The starting design is a 92-residue minibinder that lies against a CYTH domain-containing protein from Actinomycetes, mainly through its first and fourth helices. All structures and effects on binding described here are computed, not measured.

Target sequence: MKRVIGPLSPPPSAYTEDVVFTHPGGDAELRCIYERNGAMFAGGLRFRRVRAYRFRAESYSTPWHIEGAYDTLVEVEQSDWVEELVSAEPGEAWGQRTIRHFLIYIDGSGAYEMAAESCEWIQEVAA

Starting binder sequence: GKKEDSKLIILMAKSKLEAMKRNAKFLEPEEAKRNIKFMEDDIEALEEQFKKDPSLDKQIAVLKEKKKTVSKEKAKIIQNRIRILEHYKANQ

This is the structural model for those sequences.
Amino acid sequence: MKRVIGPLSPPPSAYTEDVVFTHPGGDAELRCIYERNGAMFAGGLRFRRVRAYRFRAESYSTPWHIEGAYDTLVEVEQSDWVEELVSAEPGEAWGQRTIRHFLIYIDGSGAYEMAAESCEWIQEVAA
Amino acid sequence: GKKEDSKLIILMAKSKLEAMKRNAKFLEPEEAKRNIKFMEDDIEALEEQFKKDPSLDKQIAVLKEKKKTVSKEKAKIIQNRIRILEHYKANQ
């Protein structure tokens, strides 16, 4: 099931509708512009060593993509998607690598899912 | 169907409220309380309206007018509601 990791950090008081997804090298970044107590900031999430990702636009997201994950980073435990990815990979070298299933539904954008080794917050800066 | 659409619309609104509650401790306390209460009341009105009259066009029009008269923070809440309703109108 879904385990809450935390809100999009640092926690905004409001989001703008701007989310930028980029795929630098083997990583992925979700960069956002948001407010906190009347000031504007830029920040987001960085996922390390991404094996796969998928996106569903807001108009096509299902209850599963939304429930518990609205503006909230979660980890999907015992992920069927991760099991599928692992079973489809050739080679035994993958046995030690950890693949985690991350999900966040971002207001105004949609559901972002990452099959990745880890996740961290991007250093917030004034915007 | 319209019944299935209203369930998802309400789920999205309730999920946003849950996020607002989780984040309240990092924000101005009294403003967070007012915005949460506003959102709770908005969800209750939405649930009642779907029981009575599921017309998305009317709900969108009323919300667009209300948005013009509220604070910046409440306007963002109302805009999120408008966007959700317009999504379901477009997919009927």
């Amino acid at each position: 099931m879904k385990r809450v990791i935390g809100p999009l950090s640092p926690p905004p008081s409001a989001y703008t509708e701007d989310v930028v997804f980029t795929h630098p090298g083997g990583d992925a970044e979700l960069r956002c512009i948001y407010e906190r107590n009347g000031a504007m900031f830029a920040g987001g999430l960085r996922f390390r060593r991404v094996r796969a990702y998928r996106f569903r636009a807001e108009s096509y997201s299902t209850p599963w993509h939304i429930e518990g994950a609205y503006d909230t980073l979660v980890e999907v435990e015992q992920s069927d998607w991760v099991e599928e990815l692992v079973s489809a990979e050739p080679g035994e070298a993958w046995g030690q690598r950890t693949i985690r299933h991350f999900l966040i539904y971002i207001d105004g954008s949609g559901a972002y899912e990452m099959a990745a080794e880890s996740c961290e917050w991007i250093q917030e800066v004034a915007a | 169907g319209k019944k299935e659409d209203s369930k998802l619309i309400i789920l999205m609104a309730k999920s946003k409220l849950e996020a607002m509650k989780r984040n309240a401790k990092f924000l101005e306390p009294e403003e967070a309380k007012r915005n949460i209460k506003f959102m709770e009341d908005d969800i209750e009105a939405l649930e009642e309206q779907f029981k009575k009259d599921p017309s998305l066009d009317k709900q969108i029009a009323v919300l667009k007018e209300k948005k013009k008269t509220v604070s910046k923070e409440k306007a963002k809440i109302i805009q999120n509601r408008i966007r959700i309703l317009e999504h379901y109108k477009a997919n009927q």

On binder helix 1, L11, M12, S15 and K16 cover a largely nonpolar target patch that includes P63, I66, Y70 and Y105. Further along, binder R22 hydrogen-bonds to target T72, and binder F26 rests on target P11. Helix 4 meets more polar ground: binder R83 forms salt bridges with target E58 and D107, and binder H87 hydrogen-bonds to target S59. Each mutant is built on the current lead, initially this design, and compared with it.

Carrying S to R at position 15, L to I at 27 and N to K at 80, the binder is predicted to attach less firmly. In the lead, S15 sits against target Y70, while L27 and N80 only graze the target. Long, charged side chains may fit poorly at 15 or 80, but the mutant cannot be placed reliably, so the cause stays open.

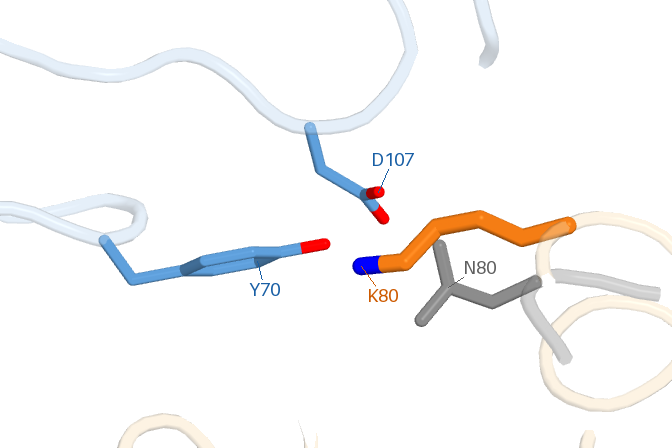
N to K at position 80 near target Y70 and D107, with the mutant laid onto the lead's pose (old side chain gray, new orange, target residues blue). The close-ups each come from a single predicted structure, whose polar contacts are dashed; the description keeps to bonds found in a majority of the models.

With R to S at position 22, F to I at 26 and H to N at 87, the binder may well bind about as before, according to the model. S22 and I26 give up the contacts with target Y70, T72 and P11. N87 hydrogen-bonds to target E58 instead of S59, which binder N91 picks up. The contacts on helix 1 thus look dispensable here, or their loss is offset. The lead is unchanged.

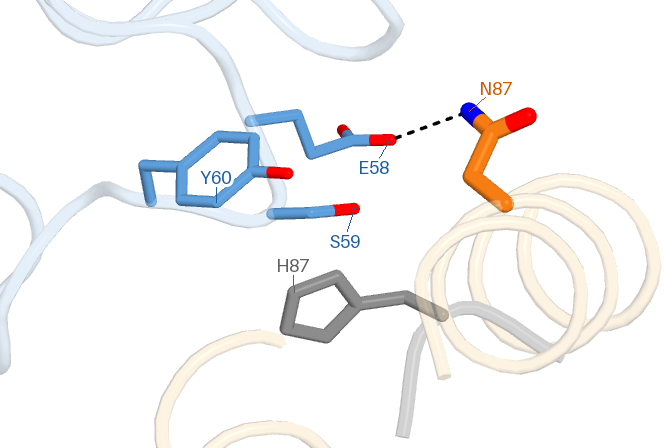
H to N at position 87, with target E58, S59 and Y60.

According to the prediction, E to D at position 28 and Q to A at 59 make the binder better at holding the target. Loop residue E28 only brushes target N37, and neither D28 nor either residue at 59, in helix 3, makes a lasting contact. The contacts do not explain the gain. This mutant becomes the current lead, in which binder L8 rests on target P63 and I66, and binder N80 hydrogen-bonds to target D107.

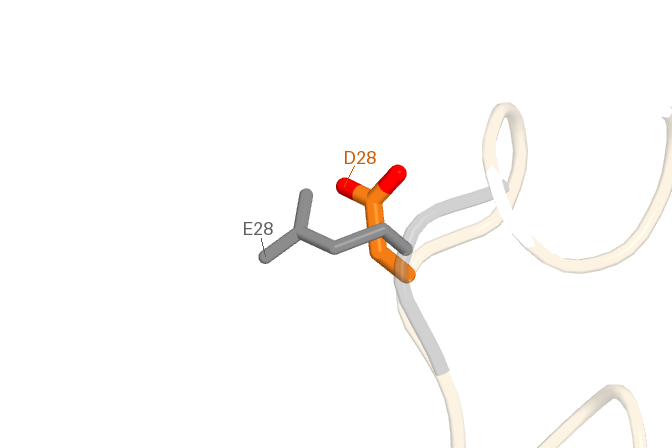
E to D at position 28, with the old binder laid onto the new pose and no target residue close enough to draw.

With L to W at position 8 and M to A at 12 in place, the target is predicted to be engaged far worse than by the current lead. No dependable binding arrangement emerges. Both positions face target I66, and M12 also reaches target Y70 and Y105. Tryptophan may crowd one end of this patch while alanine leaves a gap beside it.

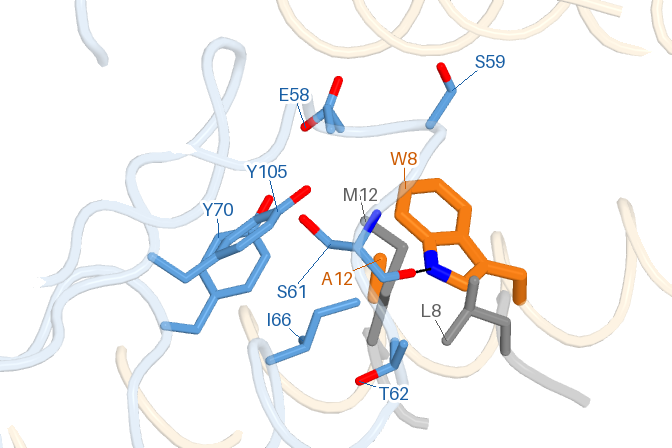
L to W at position 8 and M to A at 12, with target residues including I66, Y70 and Y105.

Carrying R to I at position 22, N to F at 80 and R to F at 83, the binder is expected to attach far less firmly. Its position on the target becomes uncertain. The new side chains cannot reproduce the bonds from R22 to target T72, N80 to target D107, or R83 to target E58 and D107. Putting nonpolar rings against acidic groups is a plausible cost.

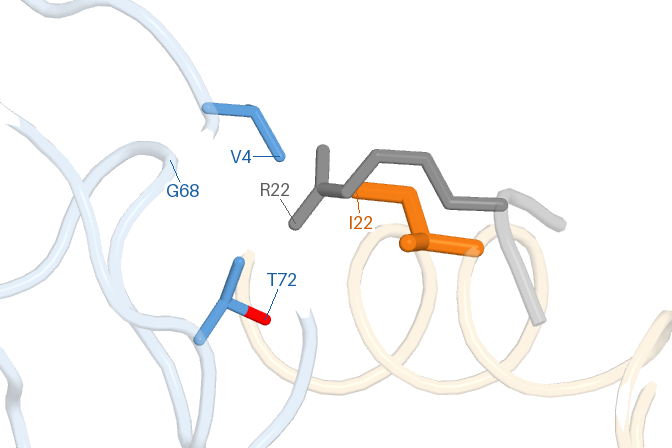
R to I at position 22, with target V4, G68 and T72.

With S to Y at position 15 and Y to R at 88, the modelled binder may well bind less avidly. The tyrosine at 15 lies on target P63, I66 and E67, where serine met Y70. Meanwhile binder L8, L11 and M12 each lose a contact, suggesting that the ring displaces its neighbors. R88 stays against target S59, bonding to its backbone instead of that of E58. The lead stands.

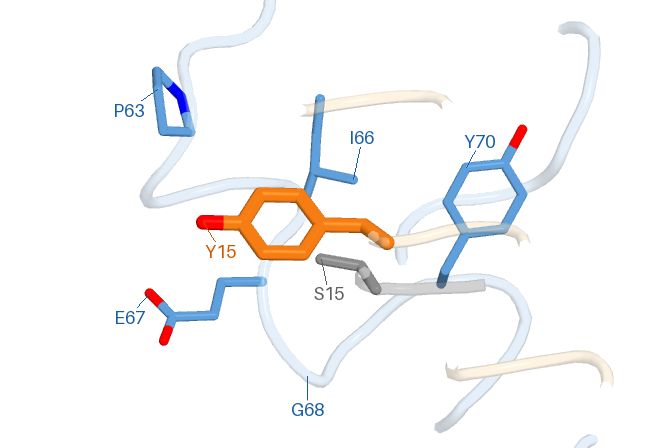
S to Y at position 15, with target P63, I66, E67, G68 and Y70.

According to the prediction, L to H at position 11 and M to F at 12 make the binder worse at holding the target. H11 keeps leucine's packing on target P63 and E67, reaches I66 and hydrogen-bonds to E67. F12 retains target I66 and Y105 but misses Y70, and binder L8 slips off target I66. Rigid rings may follow this surface less closely than the aliphatic side chains they replace.

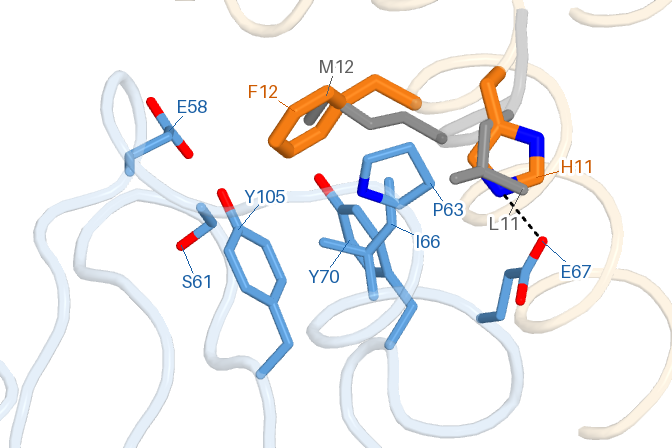
L to H at position 11 and M to F at 12, with target residues including P63, I66, E67, Y70 and Y105.

With L to A at position 8, R to E at 22 and N to H at 23 in place, the computed engagement is worse than the current lead's. A8 no longer reaches target P63 and I66, and E22 loses target V4 and T72. H23 leaves target P12 to lie against P7 and D71 and hydrogen-bond to T72, which apparently does not cover the losses.

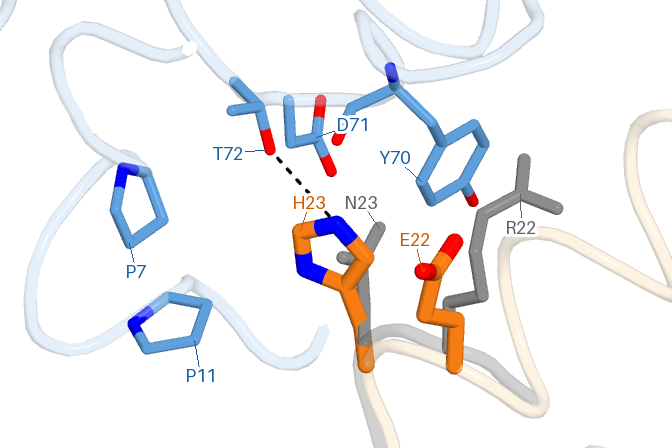
R to E at position 22 and N to H at 23 near target P7, P11, Y70, D71 and T72, with the old binder laid onto the new pose.

Carrying R to V at position 22, F to I at 26 and R to F at 83, the binder is predicted to attach far less firmly, and no reliable placement is found. In the lead, R22 bonds to target T72 and F26 covers target P11 and P12. Replacing both was tolerated in the starting design, so suspicion falls on the loss of R83's salt bridges to target E58 and D107, although that substitution is not isolated.

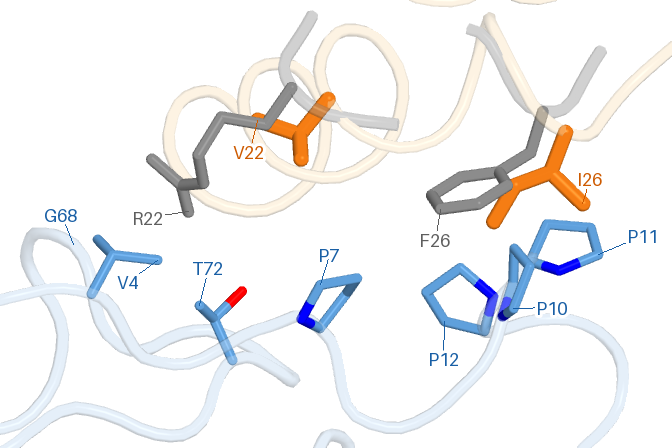
R to V at position 22 and F to I at 26, with target residues including V4, P11, P12 and T72.

With L to F at position 11, K to S at 16 and R to I at 22, the binder may well bind less avidly, the model suggests. F11 adds target I66 to leucine's contacts, but binder L8 and M12 both come off that residue, as though the ring pushes them aside. S16 still touches target Y70, while I22 keeps target V4 and loses T72.

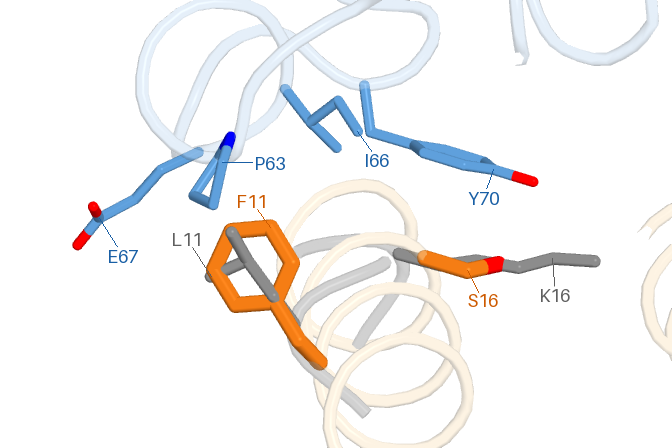
L to F at position 11 and K to S at 16, with target P63, I66, E67 and Y70.

According to the prediction, L to W at position 8, K to I at 16 and N to D at 23 make the binder far worse at holding the target. The old residues rest on target P63 and I66, Y70, and P12, respectively, while the mutant cannot be positioned with confidence. Tryptophan at 8 again accompanies a large loss, which fits limited room there. The other substitutions also make the binder more negative near target D71.

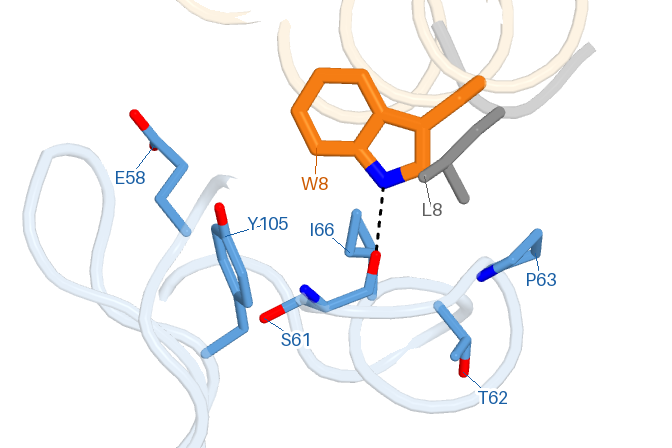
L to W at position 8, with target residues including T62, P63 and I66.

With D to E at position 28, F to E at 38 and A to K at 61 in place, the target is expected to be engaged worse than by the current lead. The restored E28 makes a backbone hydrogen bond to target N37, while positions 38 and 61 stay clear of the interface. Elsewhere, binder L8, M12 and N80 lose target I66, Y105 and D107, respectively. The effect may be indirect, perhaps through the binder's own packing once F38 in helix 2 becomes charged.

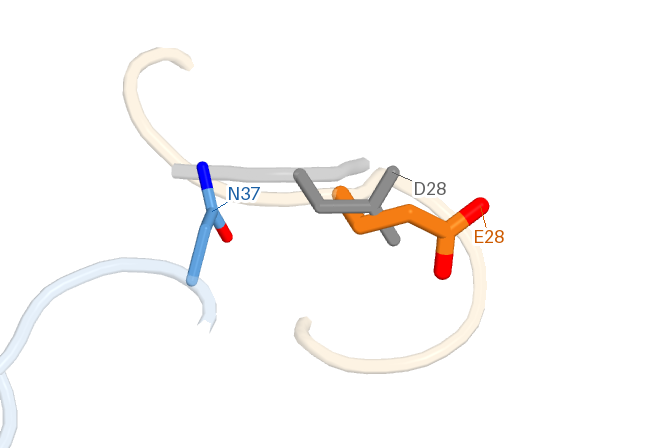
D to E at position 28 near target N37, with the old binder laid onto the new pose.

Carrying M to W at position 12 and H to N at 87, the binder is modelled as attaching less firmly. W12 keeps target Y70 and Y105 and hydrogen-bonds to the latter, but both it and binder L8 lose target I66. N87 only skims target E58 and S59, where histidine packs and bonds. Since N87 also appears in a neutral mutant, the bulk at 12 is the likelier cause.

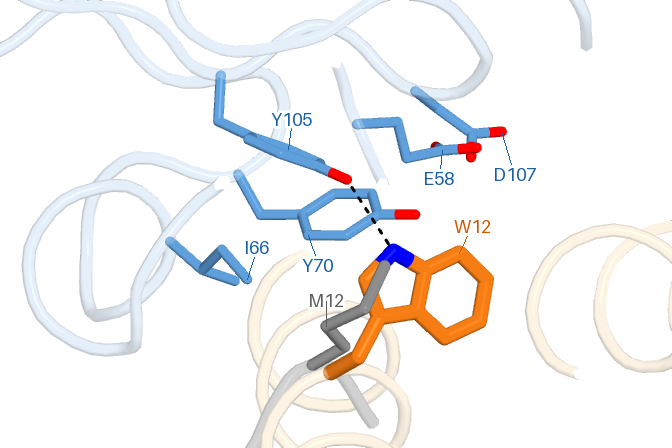
M to W at position 12, with target E58, I66, Y70, Y105 and D107.

With E to A at position 73 and K to I at 74, the binder may well bind more avidly, by the model's estimate. Neither old helix 4 residue holds a steady contact in the lead. A73 now sits against target S13, while I74 remains out of contact. E73 lies near target E35 in the starting design, so removing it may ease repulsion. The binder shifts: its K16 pairs with target D71 and its L27 meets target R36, while its M12 leaves target Y105 and its R83 leaves target D107. Both substitutions are carried forward.

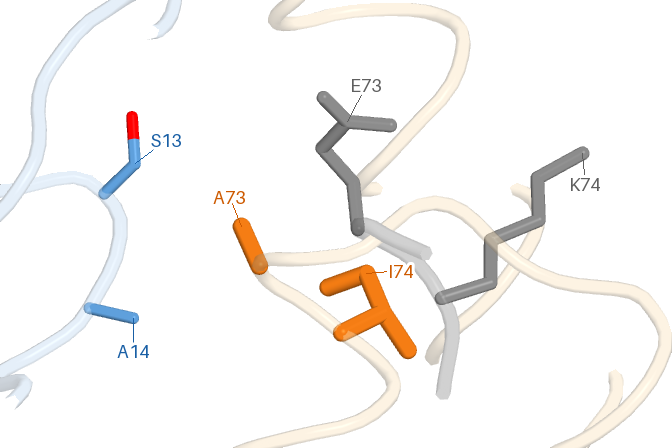
E to A at position 73 and K to I at 74 near target S13 and A14, with the old binder laid onto the new pose.

According to the prediction, S to N at position 15, K to P at 25 and K to E at 67 make the binder better at holding the target. N15 keeps serine's contact with target Y70, adds I66 and hydrogen-bonds to the backbone of G68. Binder positions 25 and 67 have no lasting contact before or after. That makes the compact, polar asparagine the likeliest contributor, and the whole mutant becomes the current lead.

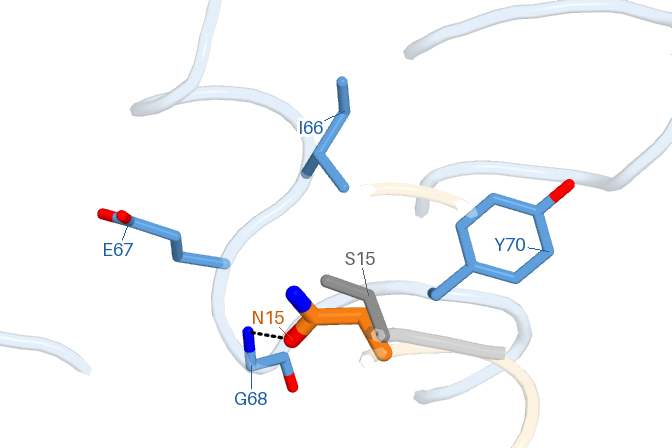
S to N at position 15, with target I66, E67, G68 and Y70.

With L to I at position 8, N to H at 80 and R to K at 83 in place, the target is predicted to be engaged better than by the current lead. I8 preserves the packing on target P63 and I66. H80 keeps asparagine's contacts with target D107 and G108 and adds packing and a hydrogen bond with E17. K83 trades arginine's links to target E58 and G108 for a salt bridge with E17. The gain may come from the two residues converging on that acid. All three substitutions are kept.

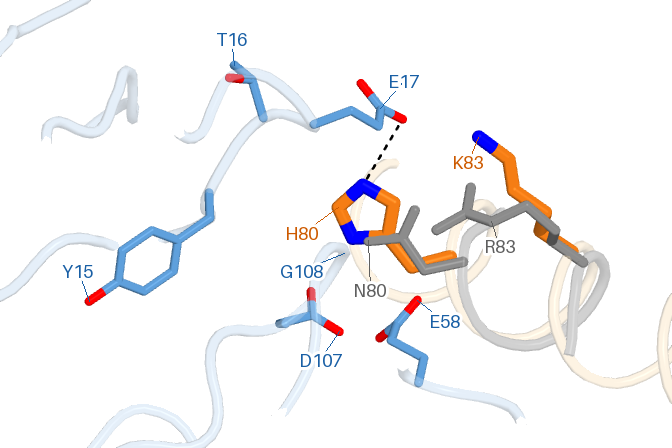
N to H at position 80 and R to K at 83, with target residues including E17, E58, D107 and G108.

This last mutant is the best overall, with a confidently modelled interface and far better predicted binding than the start. It carries I8, N15, P25, D28, A59, E67, A73, I74, H80 and K83.

Final binder sequence: GKKEDSKIIILMAKNKLEAMKRNAPFLDPEEAKRNIKFMEDDIEALEEQFKKDPSLDKAIAVLKEKEKTVSKAIAKIIQHRIKILEHYKANQ

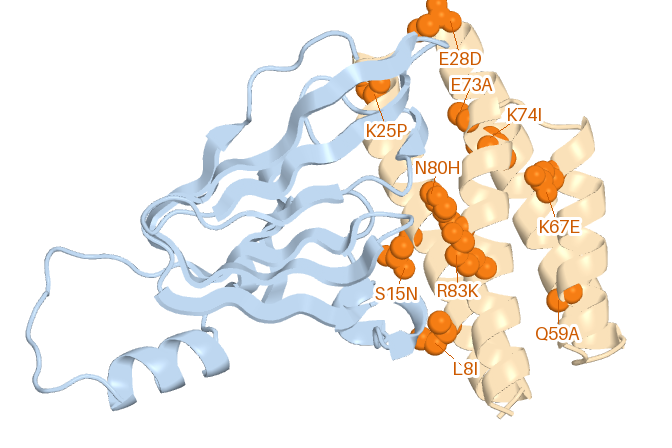
The final complex, with the target pale blue, the binder pale orange and side chains that differ from the start as orange spheres.

For this target, the predictions favor medium-sized aliphatic side chains over its P63, I66 and Y70 patch: isoleucine or leucine at binder position 8, leucine at 11 and methionine at 12. Beside them, they favor asparagine at 15 to reach the backbone of target G68, and lysine at 16 to pair with target D71. On helix 4, they favor a small, uncharged residue at 73, histidine at 80 and a positive charge at 83 facing the target's acidic groups. Binder R22, F26 and H87 supply further contacts but look more replaceable.

The models disfavor mutants with rings at binder positions 8, 11, 12 or 15, alanine at 8 or 12, arginine at 15, lysine at 80, or phenylalanine at 80 or 83. Because every substitution comes in combination, these preferences are inferences from recurring patterns and contacts.